The target is the soluble inorganic pyrophosphatase PPA1 from green plants: MSNENDDLSPQRRAPRLNERILSSISRRSVAAHPWHDLEIGPEAPSVFNVVIEISKGSKVKYELDKKTGLIKVDRILYSSVVYPQNYGFIPRTLCEDNDPMDVLVLMQEPVLPGCFLRARAIGLMPMIDQGEKDDKIIAVCADDPEYRHYTDIKQLPPHRLAEIRRFFEDYKKNENKDVAVDDFLPPNSAVNAIQYSMDLYAEYILHSLRK

We start from this 65-residue minibinder: MTREEFIEQLRALEERFDDPELDEIVENLIEYARSLGGDFNDPGDQYIMERILVQLTKEFEEKRR

The predicted pose of the binder on its target:
Amino acid sequence: MSNENDDLSPQRRAPRLNERILSSISRRSVAAHPWHDLEIGPEAPSVFNVVIEISKGSKVKYELDKKTGLIKVDRILYSSVVYPQNYGFIPRTLCEDNDPMDVLVLMQEPVLPGCFLRARAIGLMPMIDQGEKDDKIIAVCADDPEYRHYTDIKQLPPHRLAEIRRFFEDYKKNENKDVAVDDFLPPNSAVNAIQYSMDLYAEYILHSLRK
Amino acid sequence: MTREEFIEQLRALEERFDDPELDEIVENLIEYARSLGGDFNDPGDQYIMERILVQLTKEFEEKRR
Repeated sequence: MSNENDDLSPQRRAPRLNERILSSISRRSVAAHPWHDLEIGPEAPSVFNVVIEISKGSKVKYELDKKTGLIKVDRILYSSVVYPQNYGFIPRTLCEDNDPMDVLVLMQEPVLPGCFLRARAIGLMPMIDQGEKDDKIIAVCADDPEYRHYTDIKQLPPHRLAEIRRFFEDYKKNENKDVAVDDFLPPNSAVNAIQYSMDLYAEYILHSLRK
Repeated sequence: MTREEFIEQLRALEERFDDPELDEIVENLIEYARSLGGDFNDPGDQYIMERILVQLTKEFEEKRR
């Protein structure tokens, strides 16, 4: 029985649901999944959306819960280290470890977990985490007036790069886990890595839909 | 490419290959495309859609041999 069509003036009716909500009502009962439902962005792979998982300065390691799409607490970092910049993932990408592509986003301010922003790739940080490739995109926030003009990781002060490298080398050290960070690579390497992760995501969609 | 254009290209593959396995995949992809928000207008999302079409086409061209 529908009561929403009682004789109410247009001003008294509930606002119409947006197209996103209407398209999901019969298909799911949970919130949008930021990995799959957020667009990668009109200028990808050079500029792209990033869903932030972990705020700059956080000792809490949050991560995407792939089942629900929520950002959940994974753990509190063992040592006194904190994330040096905002950290998250690119929607609609997949890496060999079956996670979306990870991005460290340089910008002035911390951003809350679950928000998204526009980022520009400026480099790639090659990384081996417990024997597995776990490269990170290094990017700047495209909408941050202090950072938006950087296009290449070589333009950053060396101490910022050293801080980033030291964090990733050390943040698992008290957990007796090995992490190796190689020399930073230029923006073309990052763009190519993002494109490859888009290819793997396309394969993932095809594979998942075959059942 | 738009959602409608992506769906049209999937339908064209059904006609081109006339393969029941492909037909099932196409119908699942059409449901997937209709479930997503937006209109697939962004060049990055268009790349993913084009990649899906290329990978699917290549697979069924090889299967036909």

Nobody has measured binding here; every structure and every effect comes from a computational prediction.

Our first design makes the swap D42→Y in a loop of the binder, and predicted affinity goes up. The aspartate lies against the target's G41 and P42, but it also puts a negative charge close to the target's E39. Tyrosine keeps both contacts and rests against E39 as well. It probably helps to replace a repelling charge with a broad, neutral ring. Nearby, the backbone of binder G37 gains a hydrogen bond to target R92. Y42 goes into the parent sequence, the best design so far, on which we build.

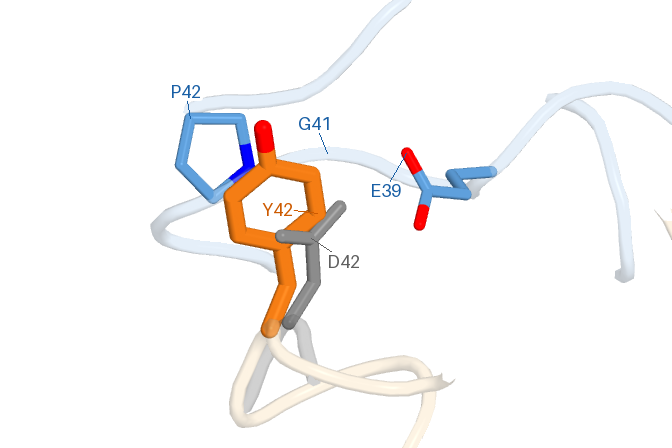
D42→Y beside target E39, G41 and P42, with the old side chain in gray, the new one in orange and target residues in blue. In every panel, a dashed line is a polar contact in that particular model; the description keeps to bonds found in a majority of the models.

Next is D45→E, early in the binder's third helix, and scoring it suggests much poorer binding to the target. The aspartate forms a salt bridge with target R92 and a hydrogen bond to the backbone of target I40. Glutamate keeps both and also reaches the backbone of target G41, but R92 loses its contacts with binder G37 and I48. In these surroundings, the extra carbon may disturb the fit around the arginine. We keep D45.

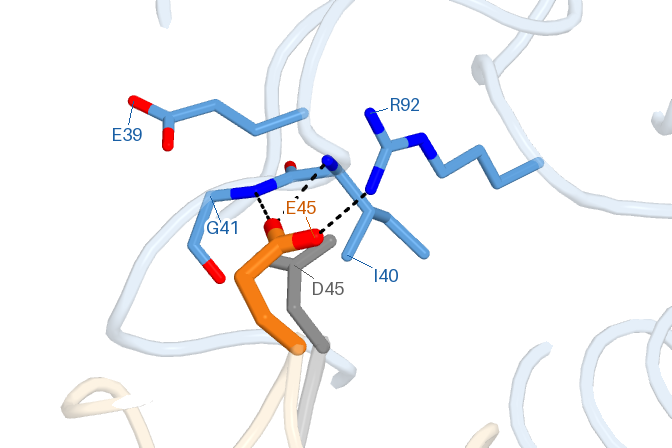
D45→E with target E39, I40, G41 and R92.

Applied together to the parent sequence, L29→W in the second helix and I52→L in the third are predicted to strongly disfavor binding. In the parent, both positions lean on a target helix, L29 on L209, and I52 on A202 and I205. After the swaps, the binder cannot be placed reliably, so we have no new contacts to read. The bulky tryptophan may not fit, or leucine's different branching may matter. We cannot separate the two, and neither is kept.

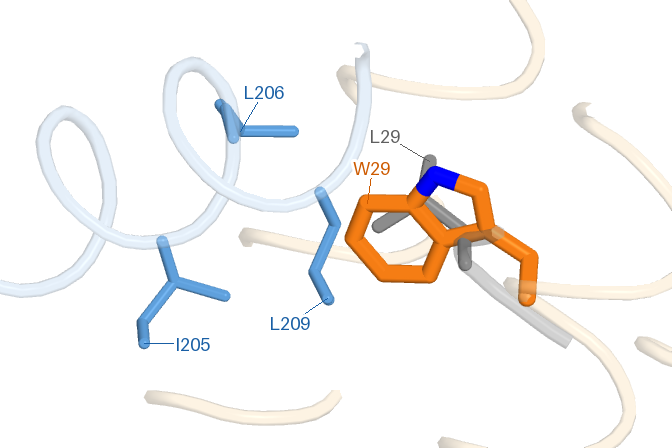
L29→W with target I205, L206 and L209.

Predicted affinity for the I25→L variant, in the binder's second helix, stays about the same. Isoleucine rests against target R210, while leucine touches both R210 and L209. This spot seems to accept either hydrophobic shape, and the added contact brings no clear benefit. The parent sequence retains I25.

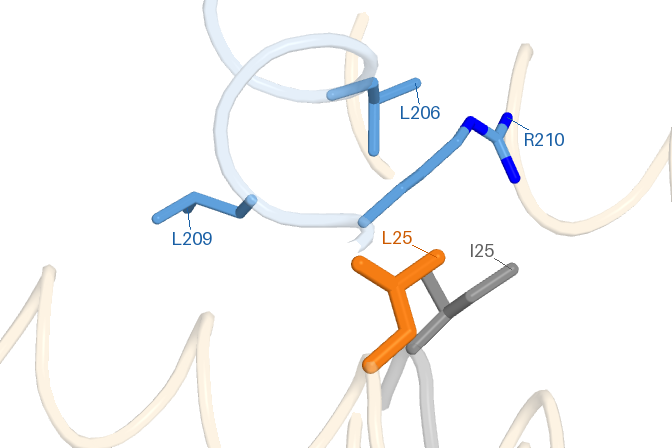
I25→L with target L206, L209 and R210.

One turn along that helix we try N28→V, and the prediction suggests much poorer binding. The asparagine does two jobs: it sits against target L209 and forms a hydrogen bond to that residue's backbone. Valine still makes the contact, but its side chain has no polar group to make the bond. That loss is the likely cost, and N28 stays.

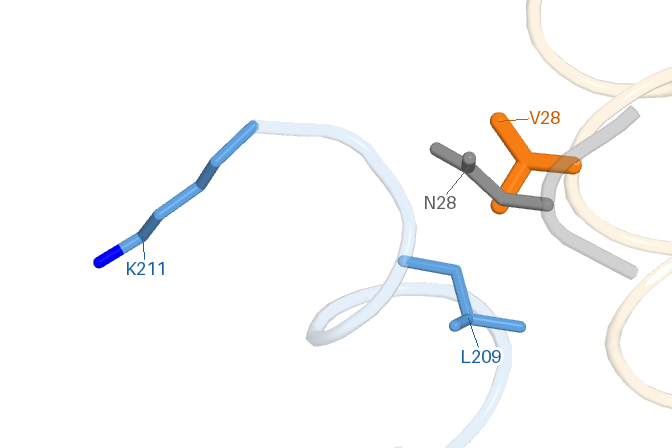
N28→V with target L209 and K211.

Now we combine N28→M with Y42→I in the loop, a pair expected to strongly disfavor binding. Methionine, like valine, touches target L209 without the hydrogen bond. Isoleucine only grazes target E39, where tyrosine covers E39, G41 and P42. Binder G37 and L56 also lose their contacts with target R92 and L206, respectively, and a new salt bridge from binder E21 to target R210 apparently cannot compensate. Either swap could be responsible, and we drop both.

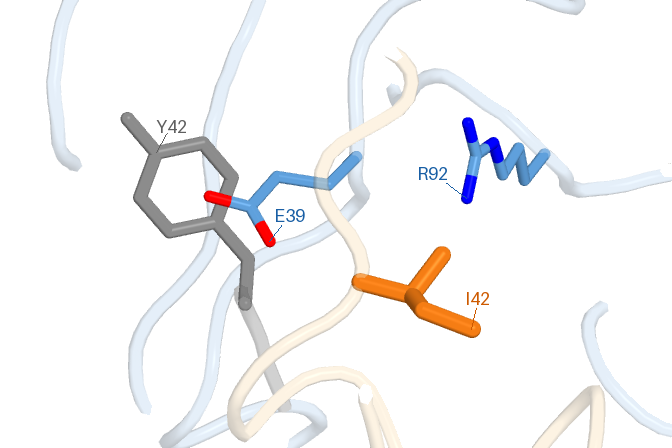
Y42→I with target E39 and R92, the old binder overlaid on the new pose.

With Q55→L, in the binder's third helix, predicted affinity rises. In the parent sequence the glutamine only brushes target L206, whereas leucine settles against target E203. A glutamate has a short hydrocarbon stem beneath its charge, and a nonpolar side chain may suit that surface better than an amide does. L55 joins Y42 in the parent sequence.

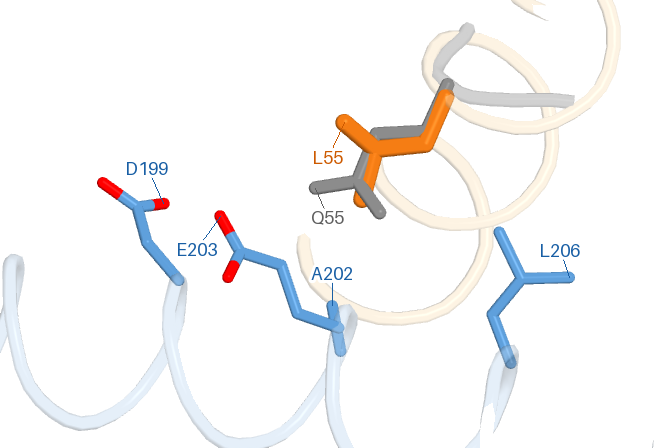
Q55→L with target D199, A202, E203 and L206.

Scoring G38→D in the binder's loop together with D45→E suggests poorer binding to the target. The glycine just skims target E39, and the aspartate replacing it finds no lasting partner. E45 holds the salt bridge to target R92 but lacks the hydrogen bonds that D45 makes to the backbone of target I40 and G41. The binder shifts, and its I48 comes away from target R92 and M198. Those losses may explain the result, though we cannot assign it to one swap. Neither is carried forward.

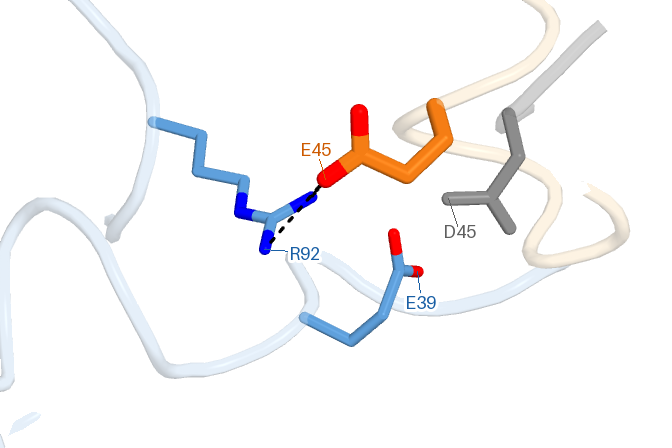
D45→E with target E39 and R92, the old binder superimposed on the new pose.

Applied alone to the parent sequence, which now carries L55, D45→E strongly disfavors binding in the prediction. Glutamate keeps the salt bridge to target R92 and the bond to the I40 backbone, but gives up the bond to G41 and its snug contact with I40. Binder L56 also leaves target L206. The lost contacts differ from those in the earlier single swap, so no one contact explains both results. D45 remains.

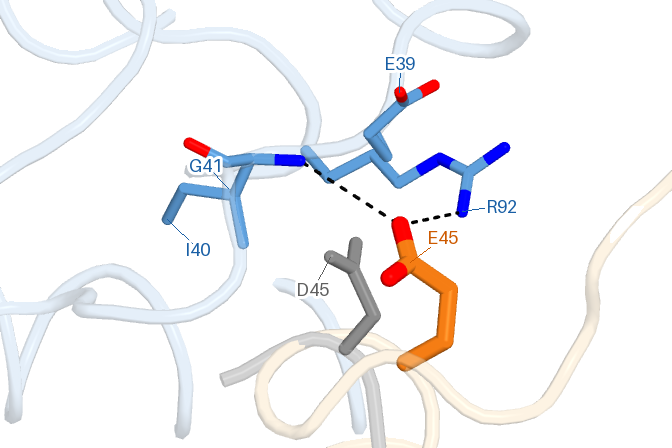
D45→E beside target E39, I40, G41 and R92.

Back in the binder's second helix, predicted affinity for the I30→Y variant goes down. Neither residue makes a steady contact with the target, so direct contacts do not explain this. Binder I48 does lose touch with target M198, which may mean that the larger ring alters how the binder's own helices sit together. We keep I30.

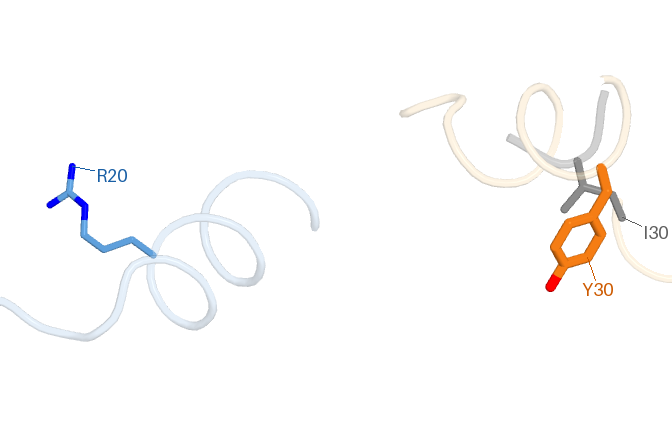
I30→Y with target R20.

What about reversing a charge, with D45→K? The calculation suggests much poorer binding. Lysine forms a salt bridge with target E39, whose charge opposes a nearby aspartate. But the bridge to target R92 and the bonds to the I40 and G41 backbone disappear. The binder also moves, its I48 leaving target M198 and its I52 leaving target A202. One new charge pair seems a poor exchange for that network, and the parent sequence is unchanged.

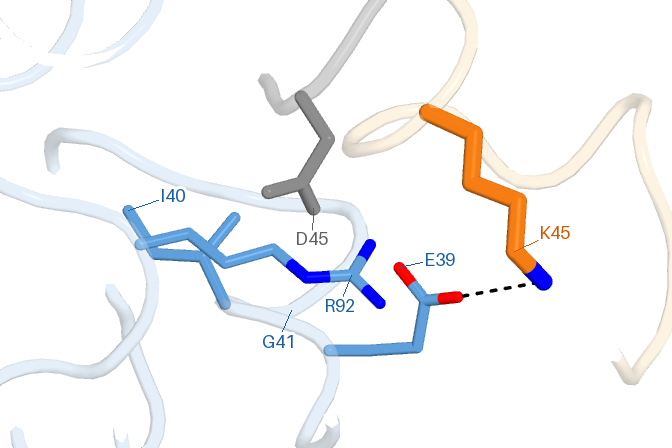
D45→K with target E39, I40, G41 and R92.

Applied to the parent sequence, D39→T in the loop together with D45→E is predicted to favor binding. Binder D39 hardly reaches target E39, whereas threonine rests against it and forms a hydrogen bond to target R92. E45 keeps the R92 salt bridge and the bond to the target's I40 backbone, and now lies against R92 too. Further along, binder R51 gains a salt bridge to target D199.

Perhaps removing a negative charge from the loop, and giving R92 another partner, lets the longer glutamate fit. We never see D39→T alone, so the credit belongs to the pair. Both swaps enter the parent sequence.

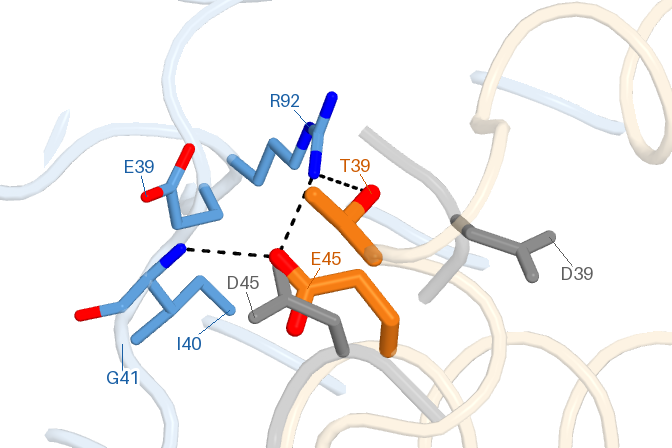
D39→T and D45→E with target E39, I40, G41 and R92.

For the L29→P variant, predicted affinity drops sharply. Both leucine and proline touch target L209, so the contacts offer no explanation. Proline, however, cannot donate a backbone hydrogen bond and tends to bend a helix. It probably disturbs the binder's second helix, which also carries N28. L29 stays.

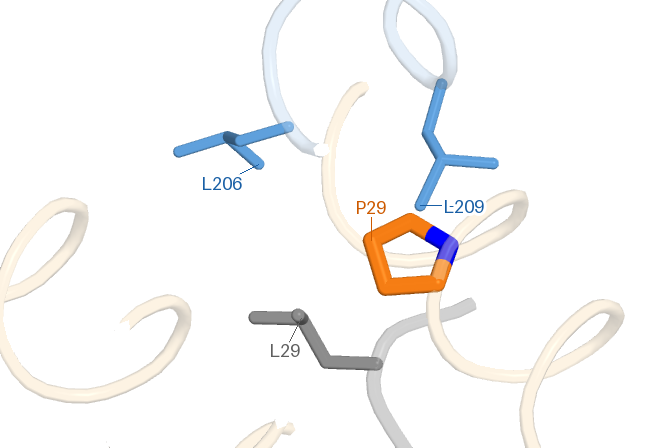
L29→P with target L206 and L209.

Scoring G38→D on its own suggests essentially unchanged binding to the target. In this parent, neither glycine nor aspartate at that loop position holds a lasting target contact. Binder Y47 slips off target Q195, at no evident cost. With nothing gained, we keep G38.

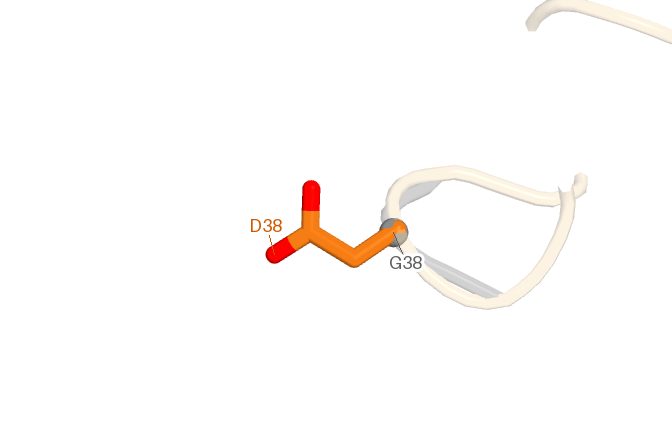
G38→D, with no target residue close enough to be drawn.

Applied to the parent sequence, the reversal L55→Q is expected to strongly disfavor binding. Glutamine still lies against target E203, as leucine does, so merely reaching that residue is not enough. What disappears is the contact between binder R51 and target A202. Leucine may offer a better nonpolar fit and help position its neighbor one turn away. We keep L55.

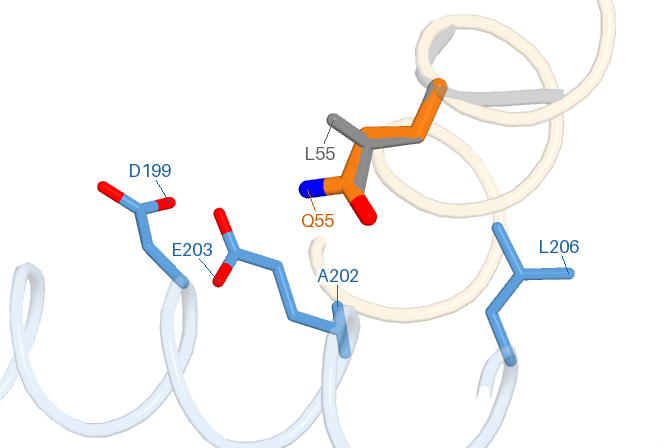
L55→Q with target D199, A202, E203 and L206.

The best design overall therefore carries D39→T, D42→Y, D45→E and Q55→L. It is predicted to bind far better than the starting design, and its interface is modelled with confidence.

Here is its sequence: MTREEFIEQLRALEERFDDPELDEIVENLIEYARSLGGTFNYPGEQYIMERILVLLTKEFEEKRR

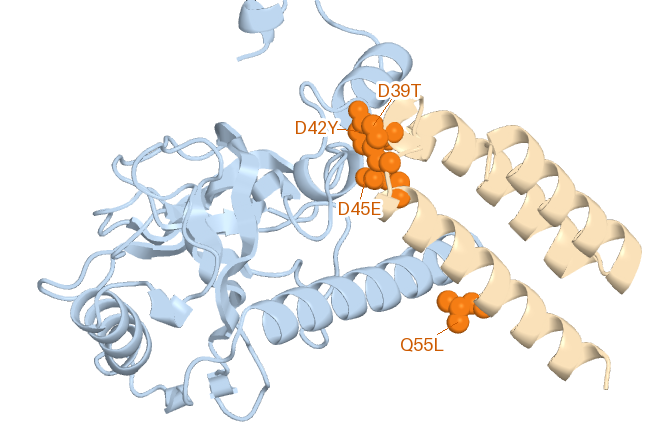
The final complex, with the target in pale blue, the binder in pale orange and the side chains that differ from the start as orange spheres.

So what does this target want from a binder? Around the target's loop from E39 to P42 and its R92, the predictions favor a broad, neutral side chain such as tyrosine at binder position 42, and an acid at 45 that reaches both R92 and the I40 backbone. Glutamate there is favored only when paired with threonine at binder position 39; otherwise, aspartate fares better.

Along the target's helix, the predictions favor leucine over glutamine at binder position 55, against E203, and a hydrogen-bonding asparagine at 28, on the L209 backbone. The best design also lays its L29, Y32, I48, I52 and L56 along that helix, with Y47 and R51 bonding to target D199 and E59 pairing with target R210, although most of these are never varied. Binder position 25 accepts isoleucine or leucine.

The predictions argue against aspartate at binder position 42, lysine at 45, nonpolar replacements at 28, proline at 29, tyrosine at 30, and tryptophan at 29 combined with leucine at 52. Around target R92 in particular, they favor choosing neighboring binder residues together.